Nanobody recognition of a nucleotidyl transferase domain

The target was the polymerase nucleotidyl transferase domain-containing protein of Rhodopseudomonas palustris.

Target sequence: MLSDPPAVVKPSDALAAHHDRLDAILATFGMTRPRLFGSVARGEDAPGSDLDLLVDAAPGTSLYDFARAEQALERVLGCRVEIVTAGLLAPDVAARIEADLVPLR

Starting nanobody, numbered sequentially along the chain: EVQLVESGGGLVQPGGSLRLSCAASGRTFSNHAMGWFRQAPGQEREFVALITKSGRSTDYSDSAKGRFTISRDNAKNTVYLQMNSLKPEDTGVYFCAAQNYDNPGAAYWGQGTQVTVSS

Here is the predicted structure of the unmutated complex.
């Protein structure tokens, strides 16, 4: 009997349950200082929303590493994760997005 | 080698609309977050909009919220900026940017397209 409801997760709830594990997971991929942006950071997330993270990444971090980090976080959190790096963001862009950023701890 | 080419700029009256396009060449950008930035004469480049690689999440500057919409078509390797209710303050060169996985401290940048809002 498949009576379990679909795993439509509200990312803020998943984050509250599992935030202690995120830094360690990201560190295995050379990623640090995770910060929330998007709907979760604004308190506007709903079941099915993405968890959007801004990270610092070590030199030599590859597209493969980002895909693996997202997958590892998705397995823990049960929601989609998308990672953006600070390099896309010029200093004035980082300051604008940082008004929305919420440190994990 | 990565090249981003913006288009769709031009002269428009206040209250008008423009749709900017950014096409990638030499590489598929379905795995890249993308952004739009602008620079007015004598000003520093400023953030306008960001879209994640899937297109499901976006973010905007305060001046763009409610008037501009970023979108992407990964099949066409193209990112768009729909600009409505344009104001003279929106005048500037608009640049497309892409997440740089090879050097995460930087981004790939286009050459820019001019938008002029004047009566």
């Amino acid at each position: 009997m498949l009576s379990d409801p679909p795993a439509v997760v509200k990312p803020s709830d998943a984050l509250a349950a599992h935030h202690d594990r995120l830094d360690a997971i990201l560190a295995t991929f050379g990623m640090t200082r995770p910060r929330l942006f998007g709907s979760v950071a604004r308190g506007e997330d709903a079941p099915g929303s993405d968890l959007d993270l801004l990270v610092d990444a070590a030199p030599g971090t590859s597209l493969y590493d980002f895909a693996r980090a997202e997958q590892a976080l998705e397995r823990v959190l049960g929601c989609r994760v998308e990672i953006v790096t600070a390099g896309l963001l010029a200093p004035d862009v980082a300051a604008r997005i940082e008004a929305d950023l919420v440190p994990l701890r | 080698e990565v090249q981003l080419v913006e288009s769709g700029g031009g002269l428009v009256q206040p209250g008008g609309s423009l749709r900017l396009s950014c096409a990638a060449s030499g590489r598929t950008f379905s795995n890249h977050a993308m952004g739009w930035f602008r620079q007015a004469p004598g000003q520093e480049r400023e953030f306008v909009a960001l879209i994640t690689k899937s297109g499901r999440s976006t973010d905007y500057s305060d001046s763009a919220k409610g008037r501009f919409t970023i979108s992407r078509d990964n099949a066409k390797n193209t990112v768009y900026l729909q600009m409505n209710s344009l104001k003279p303050e929106d005048t500037g060169v608009y640049f497309c940017a892409a997440q740089n996985y090879d050097n995460p401290g930087a981004a790939y940048w286009g050459q820019g397209t001019q938008v002029t809002v004047s009566s």

Every structure and outcome reported here was computed, not measured.

1. Following P104G, the complex showed impaired predicted binding. In the binder's CDR3, P104 had rested against target A57 and T85 and formed a backbone hydrogen bond with G87, whereas glycine only grazed that area. Binder Q99 gained contacts with target V84 and T85, but binder L50 left target L88. Removing the ring probably cost both packing and loop rigidity.

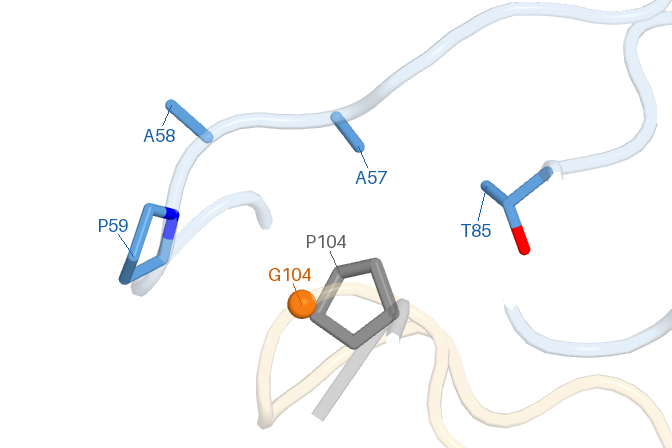
P104G near target A57, P59 and T85, with the old side chain gray, the new one orange and target residues blue. Dashes in these pictures mark polar contacts in a single prediction; the text follows the consensus of the predictions, so the two can differ.

2. S54Q: a worse binder, by prediction. The CDR2 serine had held target E82 with two hydrogen bonds, one from its backbone. Glutamine kept neither, although binder K53 took up a backbone bond to E82. The longer side chain seemed poorly suited to such a close carboxylate.

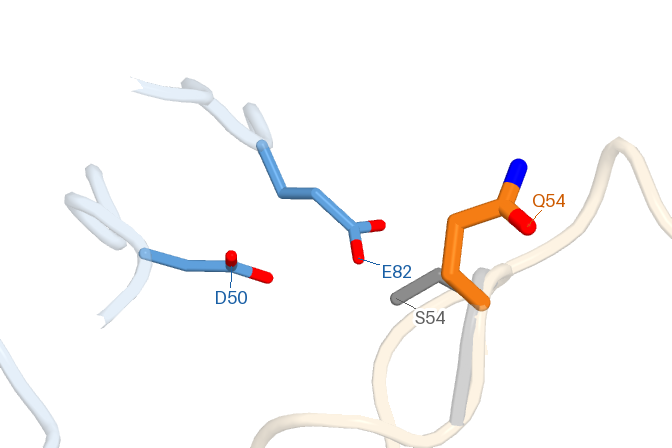
S54Q beside target D50 and E82.

3. Predicted affinity following A33S, R56L and D59K turned out far lower, and the binder could not be placed reliably. In CDR1, A33 had touched the target's nonpolar V84, while in CDR2, R56 and D59 had formed salt bridges with target D50 and R96, respectively. Removing one charge and reversing another may have been costly, but the three effects were inseparable.

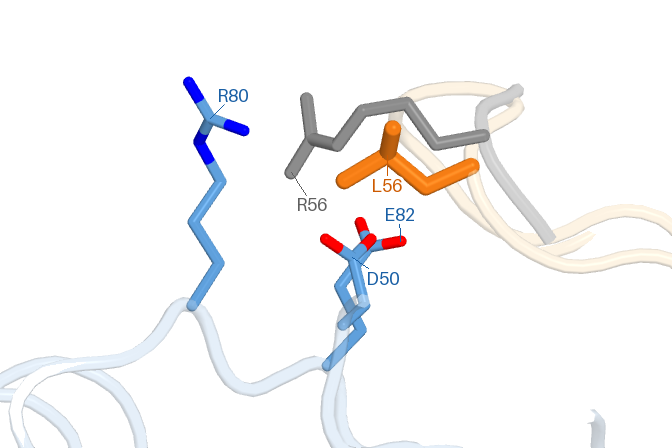
R56L, laid onto the earlier pose, near target D50, R80 and E82.

4. The S54N variant's modelled binding underperformed the running best. Asparagine hydrogen-bonded to target D50 and E82, but the backbone bond to E82 passed to binder K53, and binder T52 lost its own bond to that glutamate. Hydrogen-bonding ability alone was apparently insufficient; serine's compact geometry seemed to matter.

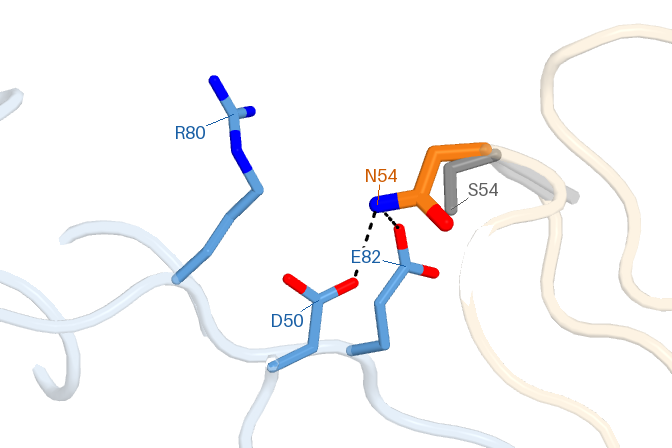
S54N among target D50, R80 and E82.

5. Against the target, the R56N and Y101L form was predicted to perform worse than the running best. Asparagine gave up the salt bridge to target D50 and scarcely reached the like-charged R80. In CDR3, leucine still met target L63 and F66, as tyrosine had. Either the lost ion pair or the smaller hydrophobic surface could have been responsible.

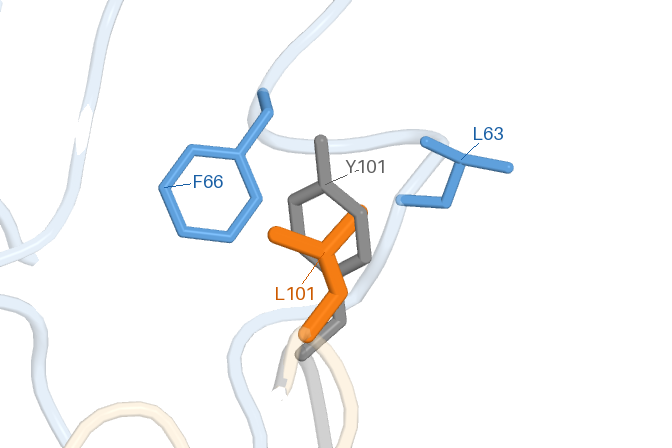
Y101L against target L63 and F66.

6. The binder with S57K and Y101F was a much weaker predicted hit than the running best, with no dependable binding geometry. In CDR2, S57 had hydrogen-bonded to target D52. Lysine offered a complementary charge but was perhaps too long, while phenylalanine kept the ring that had faced target L63 and F66. Neither change was tested alone.

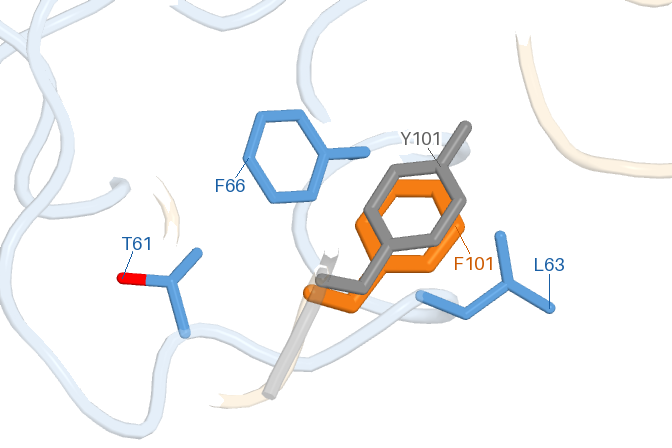
Y101F near target T61, L63 and F66.

7. Following S57N and A97L, the complex showed severely impaired predicted binding, and its arrangement became uncertain. The serine that bonded target D52 was again replaced, and A97, at the base of CDR3 and just reaching target L88, was enlarged. Crowding at either position was plausible.

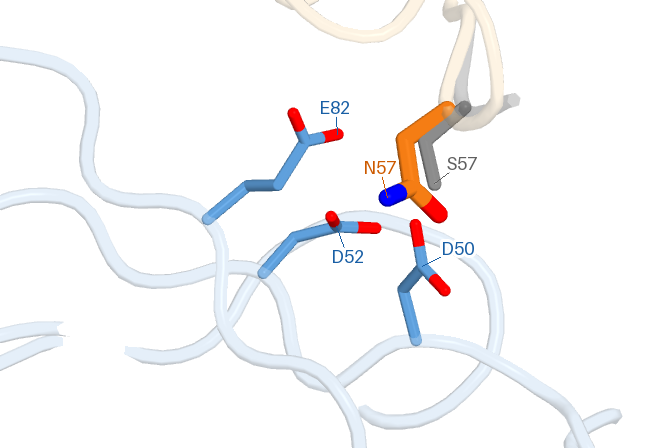
S57N, superposed on the earlier pose, near target D50, D52 and E82.

8. T52S with R56N: a far worse binder in the model, which found no convincing placement. In CDR2, T52 had both packed against target F37 and hydrogen-bonded to E82, and serine lacked its methyl group. Because R56N also removed the charge that paired with target D50, the loop may have lost two supports at once.

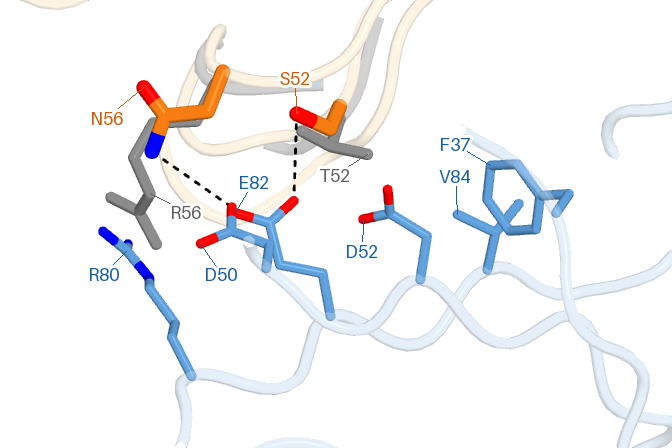
T52S and R56N near target F37, D50, D52, R80, E82 and V84.

9. Predicted affinity following L50G and T52Y turned out much lower, again without a trustworthy complex. Both original CDR2 residues had leaned on target F37, with L50 also reaching L88 and T52 bonding E82. Glycine probably left a void, and tyrosine was probably too bulky to stand in for threonine.

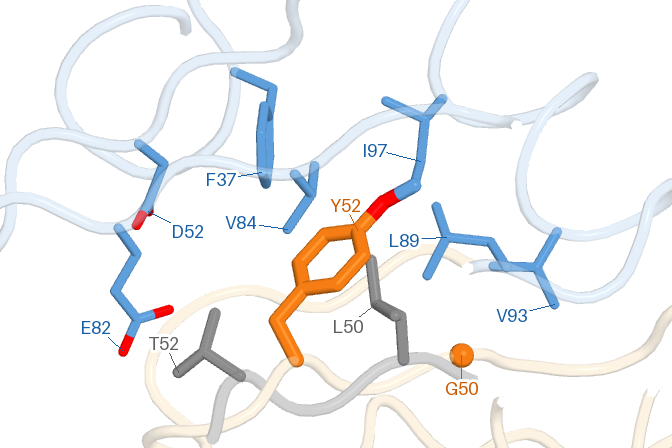
L50G and T52Y near target F37, E82, V84 and L89.

10. The G35A variant's modelled binding outperformed the running best, and the change was carried forward. Glycine at the end of CDR1 had made no lasting contact, whereas the new methyl group met target L88. Binder R56 also gained a salt bridge to target E82, while framework F47 left target V93. The alanine likely filled a small hydrophobic gap.

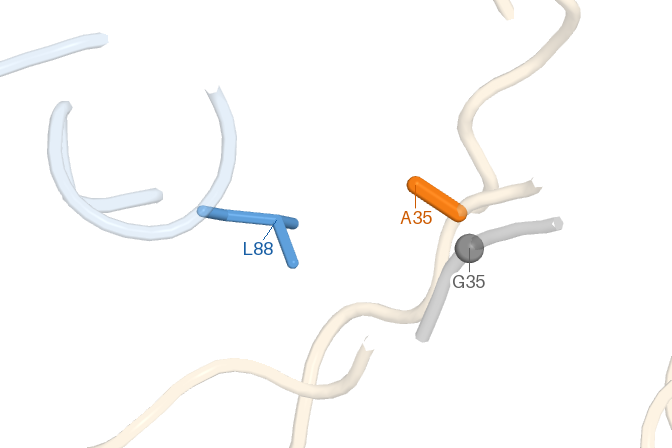
G35A next to target L88.

11. Against the target, the N31L, Q99E and P104V form was predicted to perform better than the running best, which it replaced. In CDR1, L31 settled against target L63, which asparagine had only brushed. In CDR3, E99 turned a glancing contact into packing on target V84, T85 and L88, with a hydrogen bond to the T85 backbone. V104 kept target A57 but gave up proline's contacts with T85 and G87, and binder R56 lost its bridge to target E82. Closer packing may have outweighed these losses, though no single change could be credited.

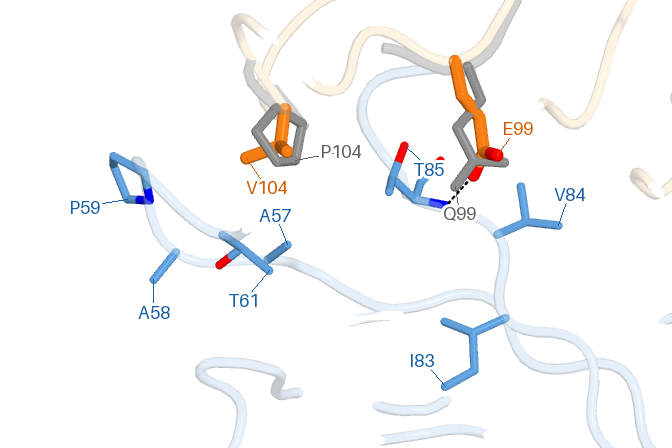
Q99E and P104V near target A57, T61, V84 and T85.

12. The binder with L31E and E99M was a far weaker predicted hit than the running best. E31 still touched target L63, but brought a charge to a hydrophobic partner. M99 lay against target V84 and L89 without the bond to T85. The binder shifted, and despite new contacts through its H32 and N100, its A35, F47 and Y101 left target L88, L89 and L63, respectively.

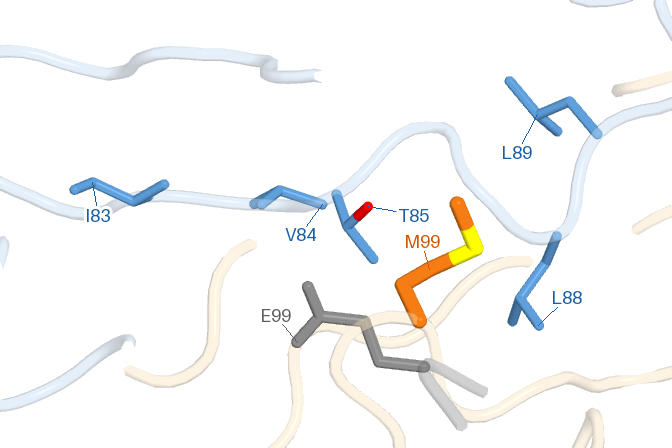
E99M among target V84, T85, L88 and L89.

13. Following R56D and Y101V, the complex showed greatly impaired predicted binding and could not be modelled with confidence. Aspartate put a negative charge where arginine had paired with target D50, and valine offered much less surface than the ring that had covered target L63 and F66. Repulsion and lost packing may both have contributed.

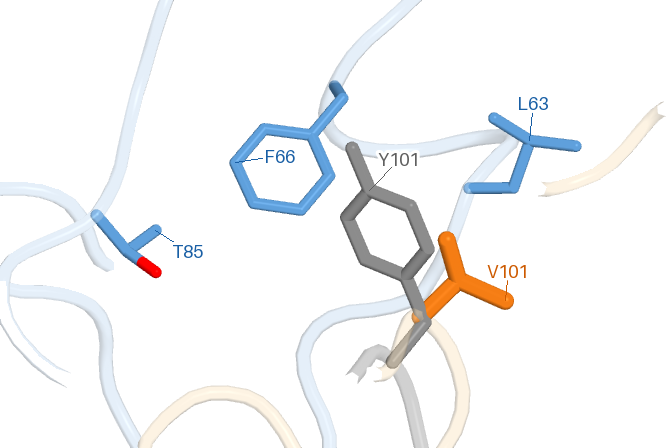
Y101V near target L63, F66 and T85.

14. Y101F with G105Q: a better predicted binder, and the new running best. F101 preserved the contacts with target L63 and F66, while CDR3 Q105 reached target P59, where glycine had merely skirted G87. The benefit could not be divided between them. The tyrosine hydroxyl appeared dispensable, however, which suggested that S57K had been the liability in candidate 6.

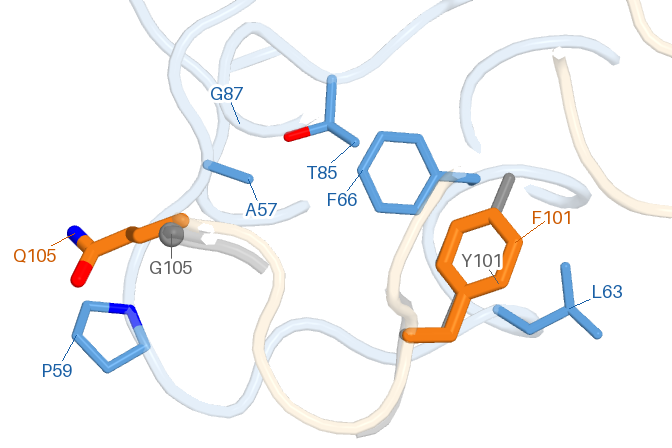
Y101F and G105Q near target P59, L63, F66 and G87.

15. Predicted affinity following E99V turned out far lower, and no reliable complex emerged. Glutamate had lain along target V84, T85 and L88 while bonding to the T85 backbone. Short, branched valine had no polar tip, so this position seemed to need reach and a hydrogen-bonding group, consistent with the result for methionine in candidate 12.

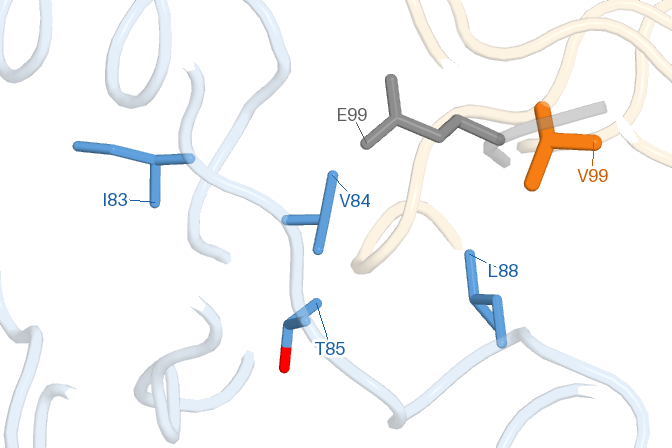
E99V near target V84, T85 and L88.

16. The L31S and A97P variant's modelled binding fell far short of the running best. Serine hardly reached target L63, which binder H32 now contacted, and proline lost alanine's faint touch on target L88. Binder K53, T58 and E99 also lost contacts with target E82, R42 and V84, respectively. Such scattered losses hinted that proline had distorted the base of CDR3, although its effect was not isolated.

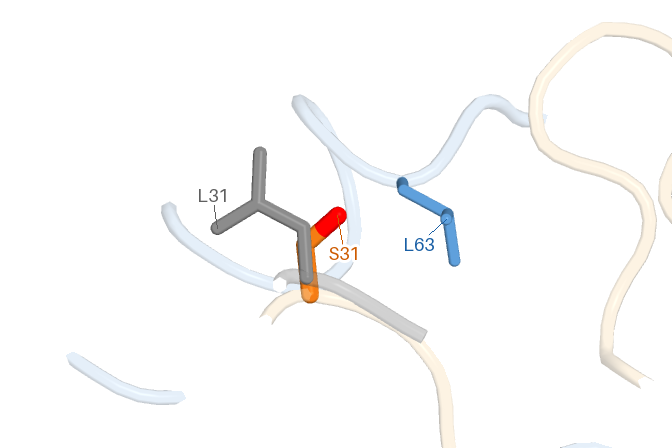
L31S beside target L63.

17. Against the target, the M34L and S54Y form was predicted to perform worse than the running best. CDR1 position 34 stayed at the margin of target L88, but tyrosine lost both of serine's hydrogen bonds to target E82. That loss was the likelier cause, in keeping with the other enlargements of S54.

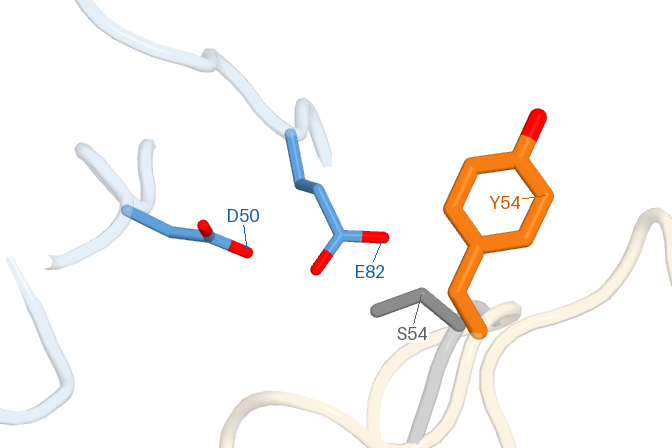
S54Y near target D50 and E82.

18. The binder with L31F was a comparable predicted hit to the running best, which was retained. Phenylalanine lay against target L63 as leucine had. The site apparently accepted either hydrophobic shape without rewarding extra size.

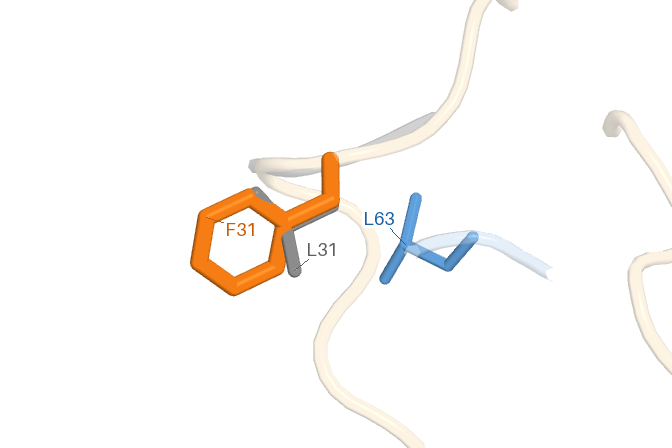
L31F against target L63.

19. Following L31M and A35P, the complex showed sharply impaired predicted binding. Both residues kept their target partners, L63 and L88, so the local contacts did not explain the result. Elsewhere, binder F47, K53 and T58 lost contacts with target L89, E82 and R42, respectively. Proline, which lacks a backbone NH, may have disturbed the strand bearing position 35.

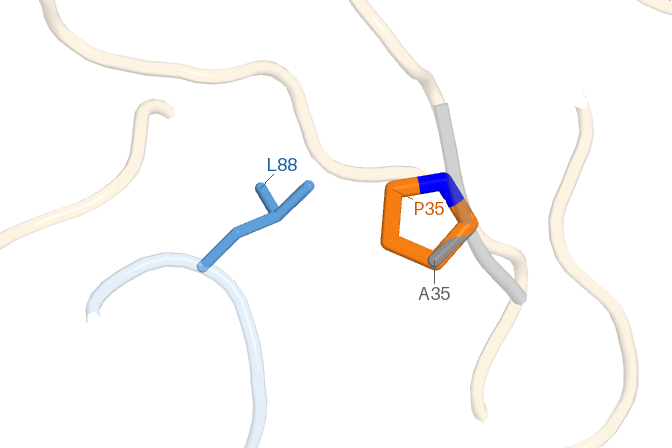
A35P next to target L88.

The best design overall was candidate 14, carrying N31L, G35A, Q99E, Y101F, P104V and G105Q. It was predicted to bind far better than the starting nanobody, with a confidently modelled interface.

Final sequence: EVQLVESGGGLVQPGGSLRLSCAASGRTFSLHAMAWFRQAPGQEREFVALITKSGRSTDYSDSAKGRFTISRDNAKNTVYLQMNSLKPEDTGVYFCAAENFDNVQAAYWGQGTQVTVSS

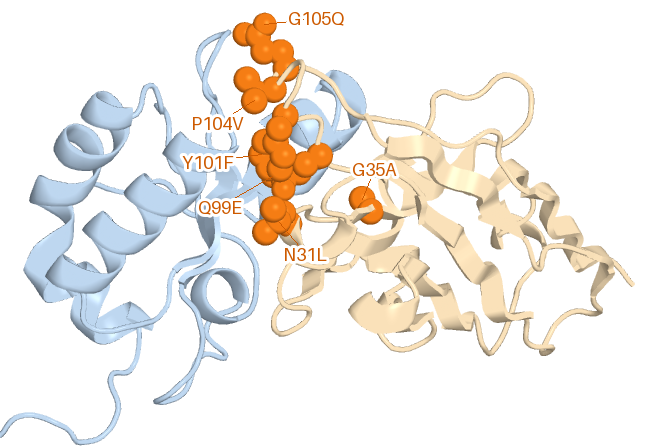
The final complex, with the target pale blue, the binder pale orange and side chains that differ from the start as orange spheres.

The predictions favored a binder that paired a precise polar CDR2 with broad hydrophobic coverage. In CDR2, this meant small hydroxyl-bearing residues (T52, S54 and S57) facing target E82 and D52, positive K53 and R56 facing E70, E82 and D50, and negative D59 facing R42.

For hydrophobic coverage, they favored binder leucine or phenylalanine at 31 for target L63, an aromatic ring at 101 for L63 and F66, and alanine at 35 for L88. Binder A33 and L50 covered target V84 and F37, while framework F37 and F47 covered target L89, V93 and I97. In CDR3, the preferred design had long, polar E99 bonded to the target's T85 backbone, with V104 and Q105 against target A57 and P59.

The clearest changes to avoid were larger residues at binder position 54, valine at 99 and glycine at 104. On the less direct evidence of combined changes, the predictions also disfavored replacing T52, R56 or S57, removing the side chain at 50, shrinking the ring at 101, making 31 polar again, and placing proline at 35 or 97.